# A nanobody against a TerB family tellurite resistance protein

A binder at this site had to satisfy two kinds of chemistry at once. Helices presented nonpolar and aromatic side chains that needed covering, while neighbouring loops offered carboxylates, amides and backbone groups that needed hydrogen-bond partners if they were to give up water. The target was a TerB family tellurite resistance protein from Crocinitomicaceae, possibly a single domain of it, and the binder was a nanobody. All structures and binding outcomes here were computed, and none was checked by experiment.

Target sequence: MSEVKTDWSKKEFKAYLMMYAANANFFESEGEKDLIHEIVSDKTYKAIHREFDKDNDYQSIQKILHNIDKFGYDKEDLEKLIKDIQELFNADGNVDTLENNMLLALKHLLK

Starting nanobody: QVQLVESGGGLVQPGRSLRLSCAASGYRFSKSIMAWYRQAPGKQRELVASIFPFGYPVYADSVKGRFTISRDNGKNTVYLQMNSLKPEDTAVYYCNVGGSNYWGQGTQVTVSS

Modelled complex:
């Protein structure tokens, strides 16, 4: 499977994106893992996580942008994705200044 | 065992420049947001700049246009170029793995006539 080309469903893509965001905020907390497991099965979580672990930052960005294009995310869809990531950060408490900077960076990436 | 080692601090006159470095190990540096914080005596630690894994920077208003954060994912190093330094920039500067409680020991920056 090519690093730029994926066979993900929308749910698999969302799980990958949430993993990317959680790990940029250092690592996946238990609350963050719980939220991702609401989207995909444990088997799928592990498969996506293995792929994420192997990807470098360039590969991750290319896969994310590819799936945004593939699934035709419009402005409203992207706003919902950002809201879901914000809720992910809230799983373990208040969103601080650093997490807001991260949301700003993700908005820049995904626009 | 996350390790962060800051360097590059010192005593400089106002208007001068310093470049801080932070060597990181013990975690997946290339996947983490990295940050510089500072703490002046009697004040809370404040975020100065952060940089996302793909290199997108965000700055505190007080340093915009004067400070530049950058990262080298191949060397596991984050930098803070501090230009046009002012007395109010005097602080201990800390490197931080974003979203964590992992901090370096800090490097002192003193800007004084």
């Amino acid at each position: 499977m090519s690093e730029v080309k994926t066979d993900w469903s929308k749910k698999e893509f969302k799980a990958y994106l949430m993993m990317y965001a959680a790990n940029a905020n250092f690592f996946e907390s238990e609350g963050e893992k719980d939220l991702i497991h609401e989207i995909v099965s444990d088997k799928t979580y592990k498969a996506i996580h293995r792929e994420f672990d192997k990807d470098n930052d360039y590969q991750s960005i290319q896969k994310i942008l590819h799936n945004i294009d593939k699934f035709g995310y419009d402005k409203e869809d992207l706003e919902k994705l950002i809201k879901d990531i914000q809720e992910l950060f809230n799983a373990d408490g208040n969103v601080d200044t650093l997490e807001n900077n991260m949301l700003l960076a993700l908005k820049h990436l995904l626009k | 065992q996350v390790q962060l080692v800051e360097s590059g601090g010192g005593l400089v006159q106002p208007g001068r420049s310093l470049r801080l470095s932070c060597a990181a190990s013990g975690y997946r540096f290339s996947k983490s947001i990295m940050a510089w914080y500072r703490q002046a005596p009697g004040k809370q630690r404040e975020l100065v700049a952060s940089i996302f894994p793909f290199g997108y920077p965000v700055y505190a208003d007080s340093v915009k246009g004067r400070f530049t954060i950058s990262r080298d994912n191949g060397k596991n190093t984050v930098y803070l170029q501090m230009n046009s330094l002012k007395p109010e920039d005097t602080a201990v500067y800390y490197c931080n793995v974003g979203g964590s409680n992992y901090w370096g020991q800090g490097t002192q920056v003193t800007v004084s006539s």

Residues are numbered sequentially along each chain, not by an antibody scheme. Each step changed the nanobody and was compared with the current lead, the best design up to that point.

## 1. S32K and G99N

S32 in CDR1 only grazed target N23, A24 and F26, and G99 in CDR3 made slight contact with target N25, F26 and L98. Replacing them with lysine and asparagine was predicted to strengthen binding, and the pair was carried forward.

K32 hydrogen-bonded to target N23 and the backbone of N23 and N25, and lay against F26. N99 hydrogen-bonded to target D96 and touched L98. Longer polar side chains probably reached partners that the small ones could not, although the credit could not be divided between them.

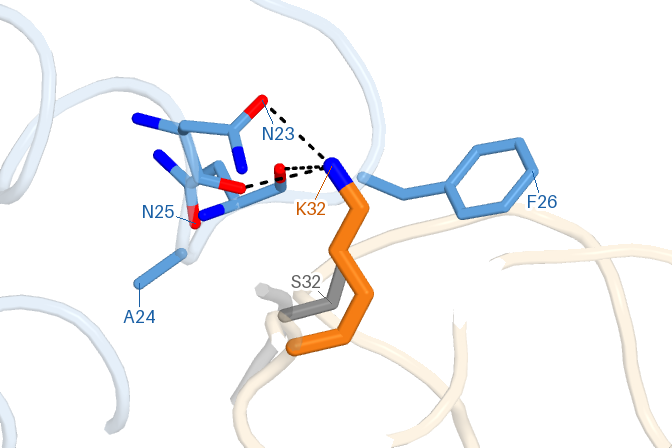
S32K beside target N23, A24, N25 and F26, with the old side chain gray, the new one orange and the target's residues blue. The close-ups each come from a single predicted structure, whose polar contacts are dashed; the discussion ignores those that don't recur across predictions.

## 2. K31R

K31 in CDR1 rested on target F52 and hydrogen-bonded to the backbone of F52 and D55. With arginine there, predicted binding strengthened, and this design became the current lead.

R31 kept those interactions, adding a salt bridge to target D57 and a hydrogen bond to S60. Its broad guanidinium group could plausibly serve more acceptors at once than lysine's amine.

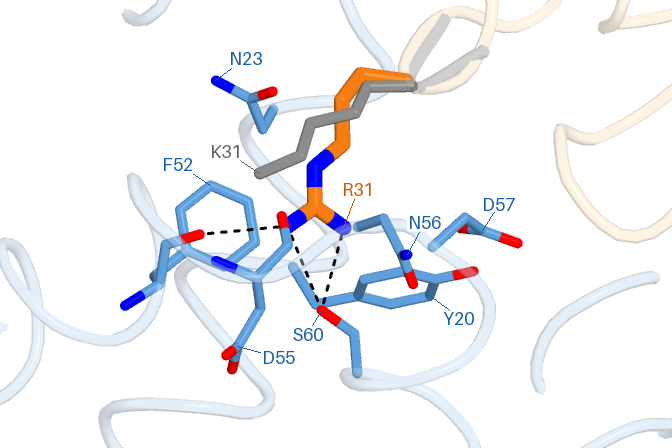
K31R with target F52, D55, D57 and S60.

## 3. S30I

S30 in CDR1 brushed target D57. Isoleucine in its place was predicted to weaken binding and was not kept.

I30 made only marginal contact with target N23 and D57. Nearby, binder R28 lost its hydrogen bonds to the backbone of target D53 and D55, and R31 lost its salt bridge. A branched hydrocarbon may have unsettled this polar edge while burying little of its own surface.

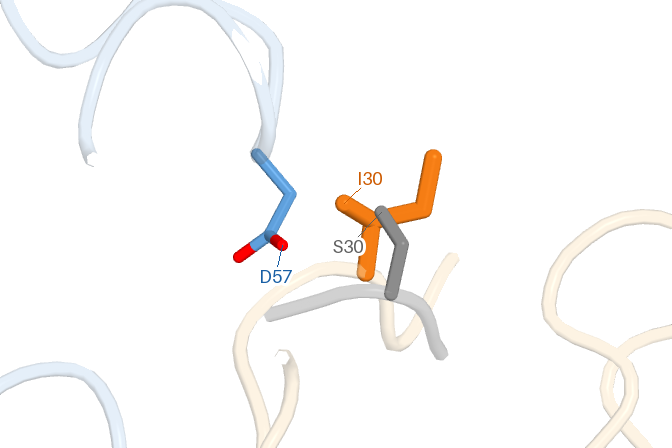
S30I next to target D57.

## 4. S30D

The same serine, with its light touch on target D57, was changed to aspartate. The models predicted stronger binding, so D30 joined the current lead.

D30 only skimmed target N56 and D57. Binder K32 gained a hydrogen bond to target N23 and R31 lost its salt bridge, but both had also happened with isoleucine. One difference was that R28 kept its backbone bonds. Still, the contacts did not explain the gain from placing one acid near another.

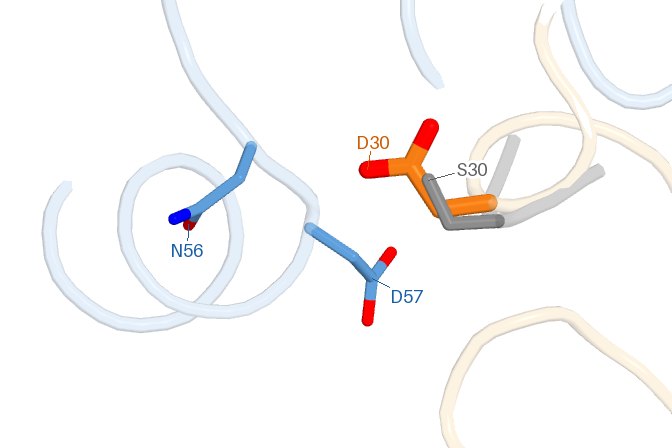
S30D near target N56 and D57.

## 5. I33Y and A35N

In CDR1, I33 formed a backbone-to-backbone hydrogen bond with target A24 and nestled against L98 and M102, while A35 just reached L98. Together, tyrosine and asparagine were predicted to weaken binding greatly, and both were dropped.

Y33 kept the old contacts and added a hydrogen bond to target N25, while N35 made little contact. However, binder S50 lost its bond to target N101, and binder F52 left target Y20 and A24. The extra bulk may have displaced CDR2, though neither change could be blamed alone.

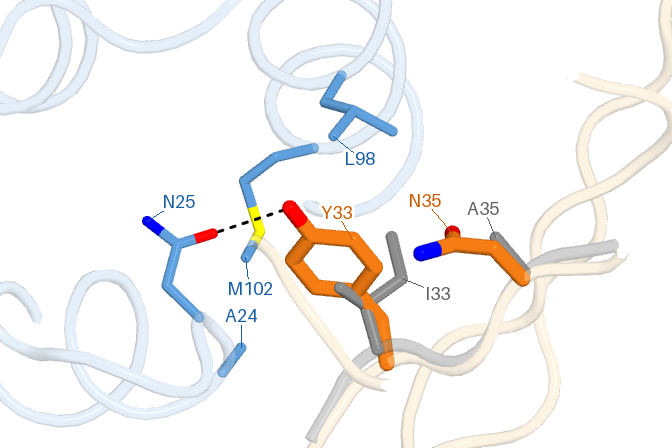
I33Y and A35N with target A24, N25, L98 and M102.

## 6. F52A

The binder's F52, in CDR2, lay among target Y20, A24, M102, A105 and L106. Trimming it to alanine was predicted to strengthen binding, and the change was retained.

A52 scarcely met target M102 and A105, but other binder residues engaged: P53 with target M102, A35 with L98, and D30 with the backbone of D57. Despite its many contacts, the ring may have kept the surrounding loops from settling onto the target.

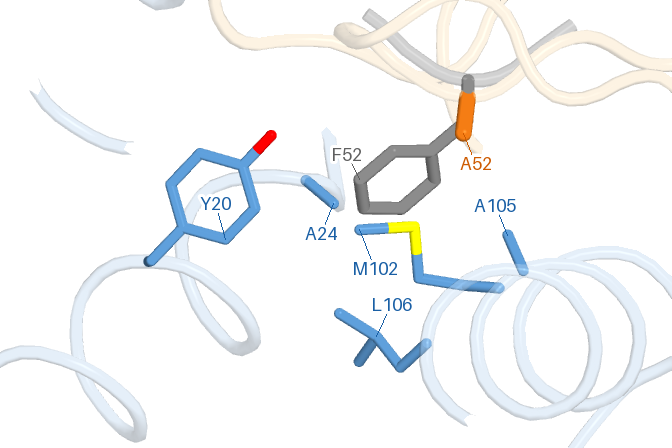
F52A among target Y20, A24, M102, A105 and L106.

## 7. S50A

S50 in CDR2 hydrogen-bonded to target N101. Predicted binding weakened when alanine replaced it, so serine stayed.

A50 still touched N101 but had no hydroxyl to offer. The target's amide was probably left covered without its polar partner.

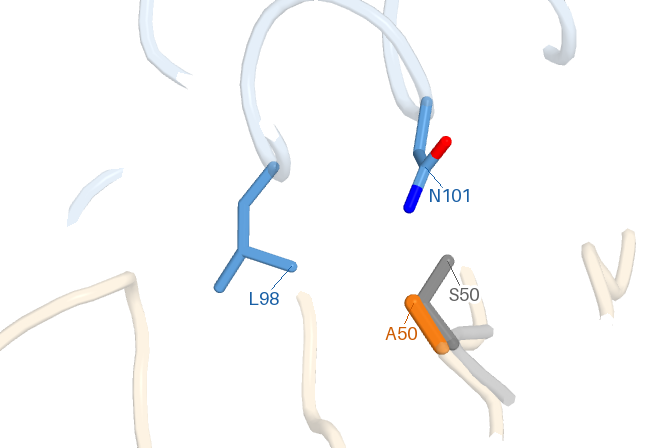
S50A beside target L98 and N101.

## 8. K32S and P53I

K32 now hydrogen-bonded to the backbone of target N23, N25 and F26, as well as to N23's side chain, and P53 in CDR2 leaned on target M102. Serine and isoleucine at these positions brought a large predicted loss of binding, and the current lead stood.

S32 hardly reached the target loop, and I53 met target Y20 and D57 instead of M102. Binder D30 also lost its bond to the D57 backbone. The loss of lysine's network, of proline's rigidity or of both could have been responsible.

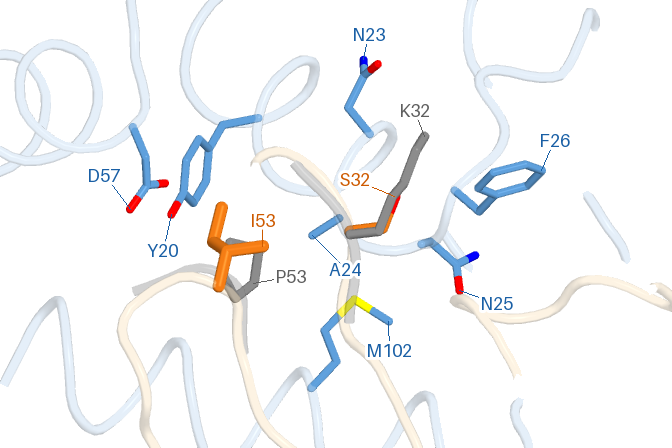
K32S and P53I with target Y20, N23, N25, F26, D57 and M102.

## 9. F54Y

F54 in CDR2 sat against target Y20, I61, A105 and L109. Tyrosine left predicted binding essentially unchanged and was not adopted.

Y54 kept most of those contacts, exchanged Y20 for H108, and hydrogen-bonded to the backbone of target A105 and L109. The ring seemed to do the main work, with the new bonds perhaps only repaying the cost of taking the hydroxyl out of water.

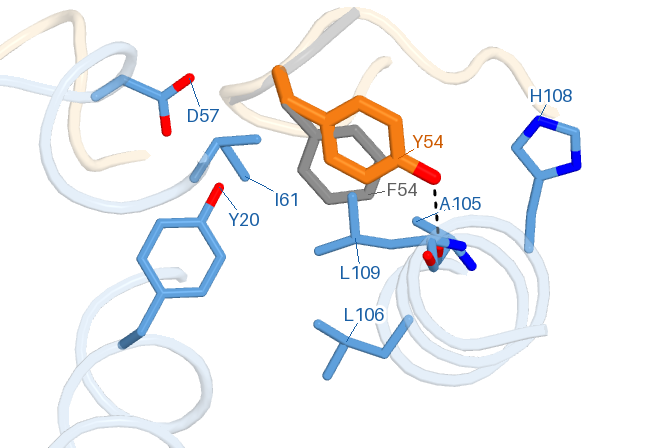
F54Y with target Y20, I61, A105, H108 and L109.

## 10. G98L

G98 in CDR3 made a backbone-to-backbone hydrogen bond with target F26. Leucine here was predicted to weaken binding severely, and glycine remained.

The new side chain met target T97 and L98, but the bond to F26 disappeared. So did the bonds from binder K32 and I33 to the backbone of target F26 and A24. Having no side chain had probably allowed the close approach that these bonds required.

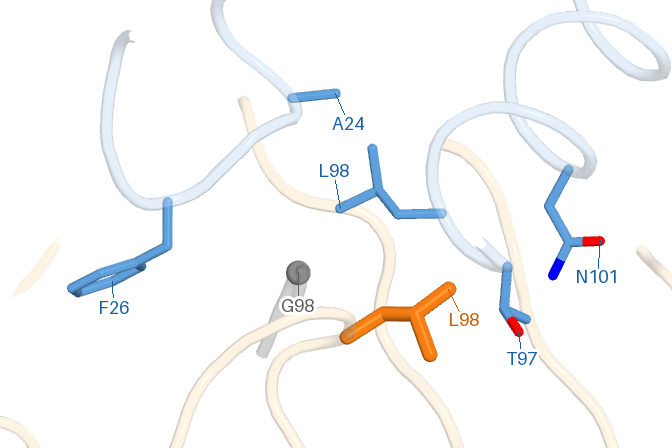
G98L near target A24, F26, T97, L98 and N101.

## 11. V58Y

V58 in CDR2 touched target N101 and L104. A change to tyrosine made no appreciable difference to predicted binding, and valine was kept.

Y58 contacted only N101, and framework L47 lost touch with target T97. The larger ring apparently found nothing more to grip.

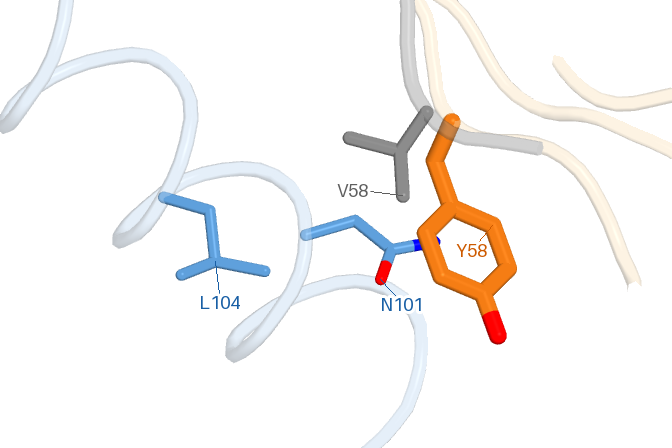
V58Y beside target N101 and L104.

## 12. F54N

Asparagine replaced the ring of F54, which had covered target Y20, I61, A105 and L109. Predicted binding weakened sharply, and the variant was set aside.

No reliable bound arrangement emerged, so new contacts could not be assigned. Since tyrosine had been tolerated, the likely cause was the loss of a large ring from this nonpolar patch.

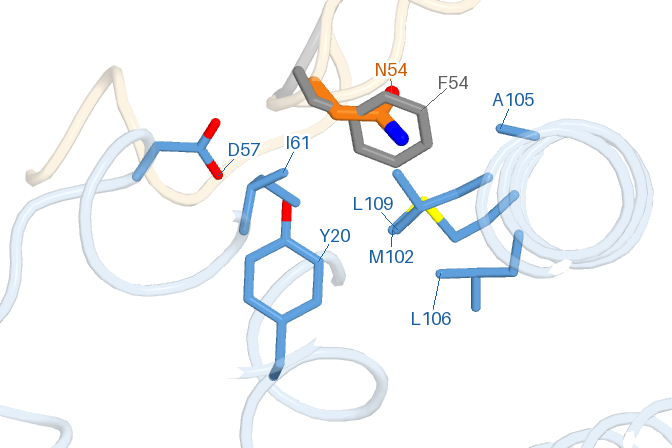
F54N, laid onto the earlier design's pose, with target Y20, I61, A105 and L109.

## 13. V58T

Threonine, similar in shape but polar, took the place of V58 against target N101 and L104. Predicted binding stayed about level, and the current lead was unchanged.

Like tyrosine, T58 kept only the N101 contact, suggesting that the touch on L104 contributed little.

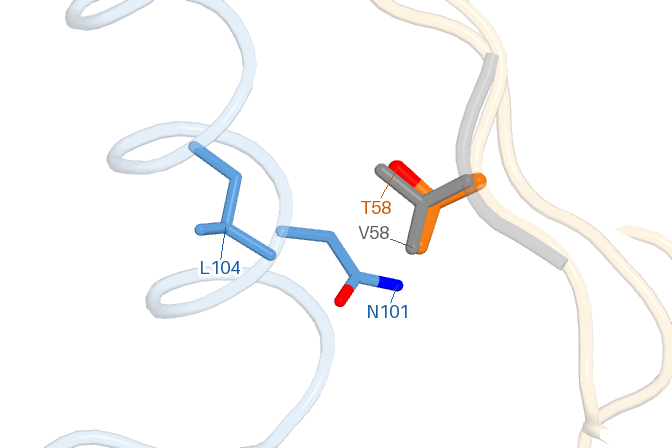
V58T beside target N101 and L104.

## 14. F54E and Y102N

Glutamate replaced F54 on the patch around target I61 and L109, and asparagine replaced Y102 in CDR3, which had rested on target F26. The pair was predicted to weaken binding greatly and was discarded.

The complex could not be modelled with confidence. A charge on the nonpolar patch was a plausible cause, in line with step 12, but the effect of Y102N could not be separated.

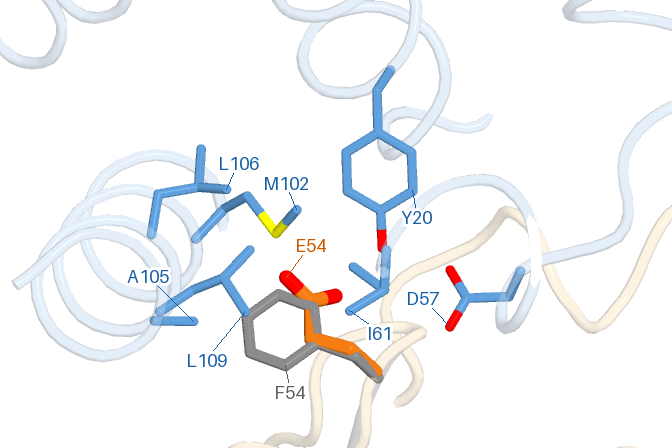
F54E, laid onto the earlier design's pose, with target Y20, I61, A105 and L109.

## 15. I33F

I33, still bonded to the backbone of target A24 and touching L98, was changed to phenylalanine. The prediction was weaker binding, so isoleucine stayed.

F33 kept the backbone bond but shifted to target N101, M102 and A105. Binder A35, P53 and F54 lost their respective contacts with target L98, M102 and Y20. As with the tyrosine in step 5, a ring here seemed to crowd its neighbours.

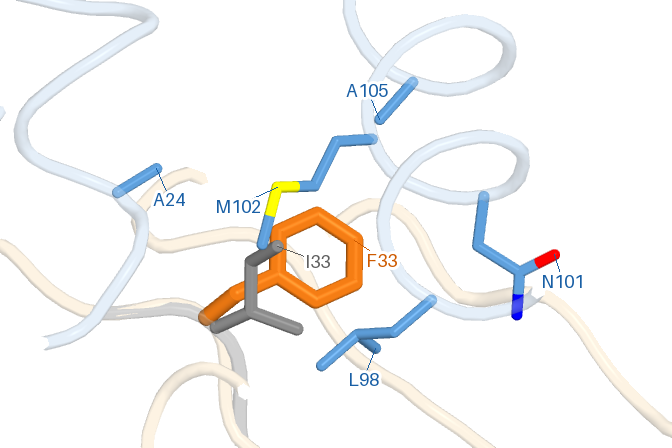
I33F among target A24, L98, N101, M102 and A105.

## 16. R31K

R31 lay on target F52 and hydrogen-bonded to S60 and the backbone of F52 and D55. Restoring lysine left predicted binding much the same, and arginine was retained.

K31 kept all of these except the S60 bond. Arginine's advantage in step 2 may have depended on the salt bridge to target D57, which had been absent since step 4.

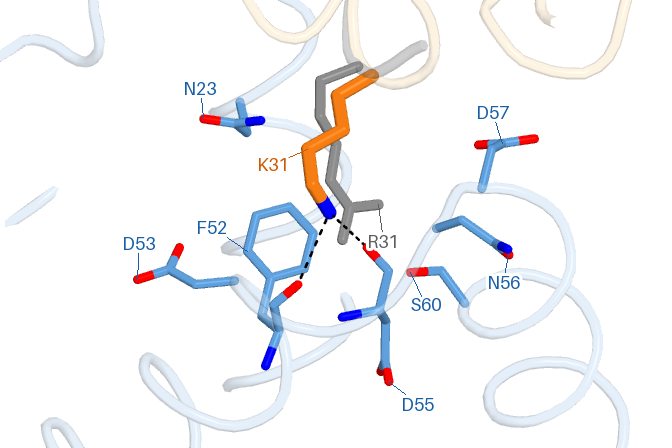
R31K with target F52, D55, D57 and S60.

## What the target wanted

The best design was the one reached in step 6, carrying S30D, K31R, S32K, F52A and G99N. Its interface was modelled with confidence, and it was predicted to bind far more strongly than the starting nanobody.

Final nanobody: QVQLVESGGGLVQPGRSLRLSCAASGYRFDRKIMAWYRQAPGKQRELVASIAPFGYPVYADSVKGRFTISRDNGKNTVYLQMNSLKPEDTAVYYCNVGNSNYWGQGTQVTVSS

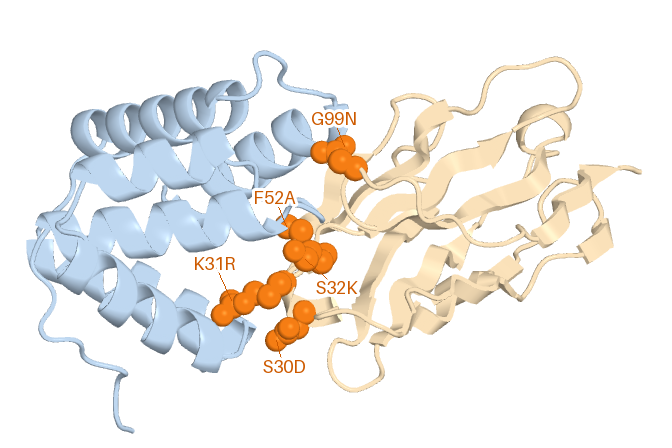
The final complex, with the target pale blue, the binder pale orange and side chains that differ from the start as orange spheres.

On the target's helices, the predictions favored an aromatic ring at binder position 54, covering I61, A105 and L109. Around it they preferred modest side chains: alanine over phenylalanine at 52, isoleucine over a ring at 33, and serine at 50 to pair with target N101. Position 58 was permissive.

Along the target's loops, they favored close approach and hydrogen bonding. Glycine at binder position 98 allowed backbone pairing with target F26, arginine or lysine at 31 reached the backbone of target F52 and D55, and aspartate was the preferred residue at 30. Binder K32 and N99, supported only as a pair, engaged the target's N23 to F26 stretch and D96.

The predictions argued against a small polar residue at binder position 54, isoleucine at 30, removal of the hydroxyl at 50, and added bulk at 33 or 98. A side chain's own contacts appeared to matter less than whether it let the whole interface fit.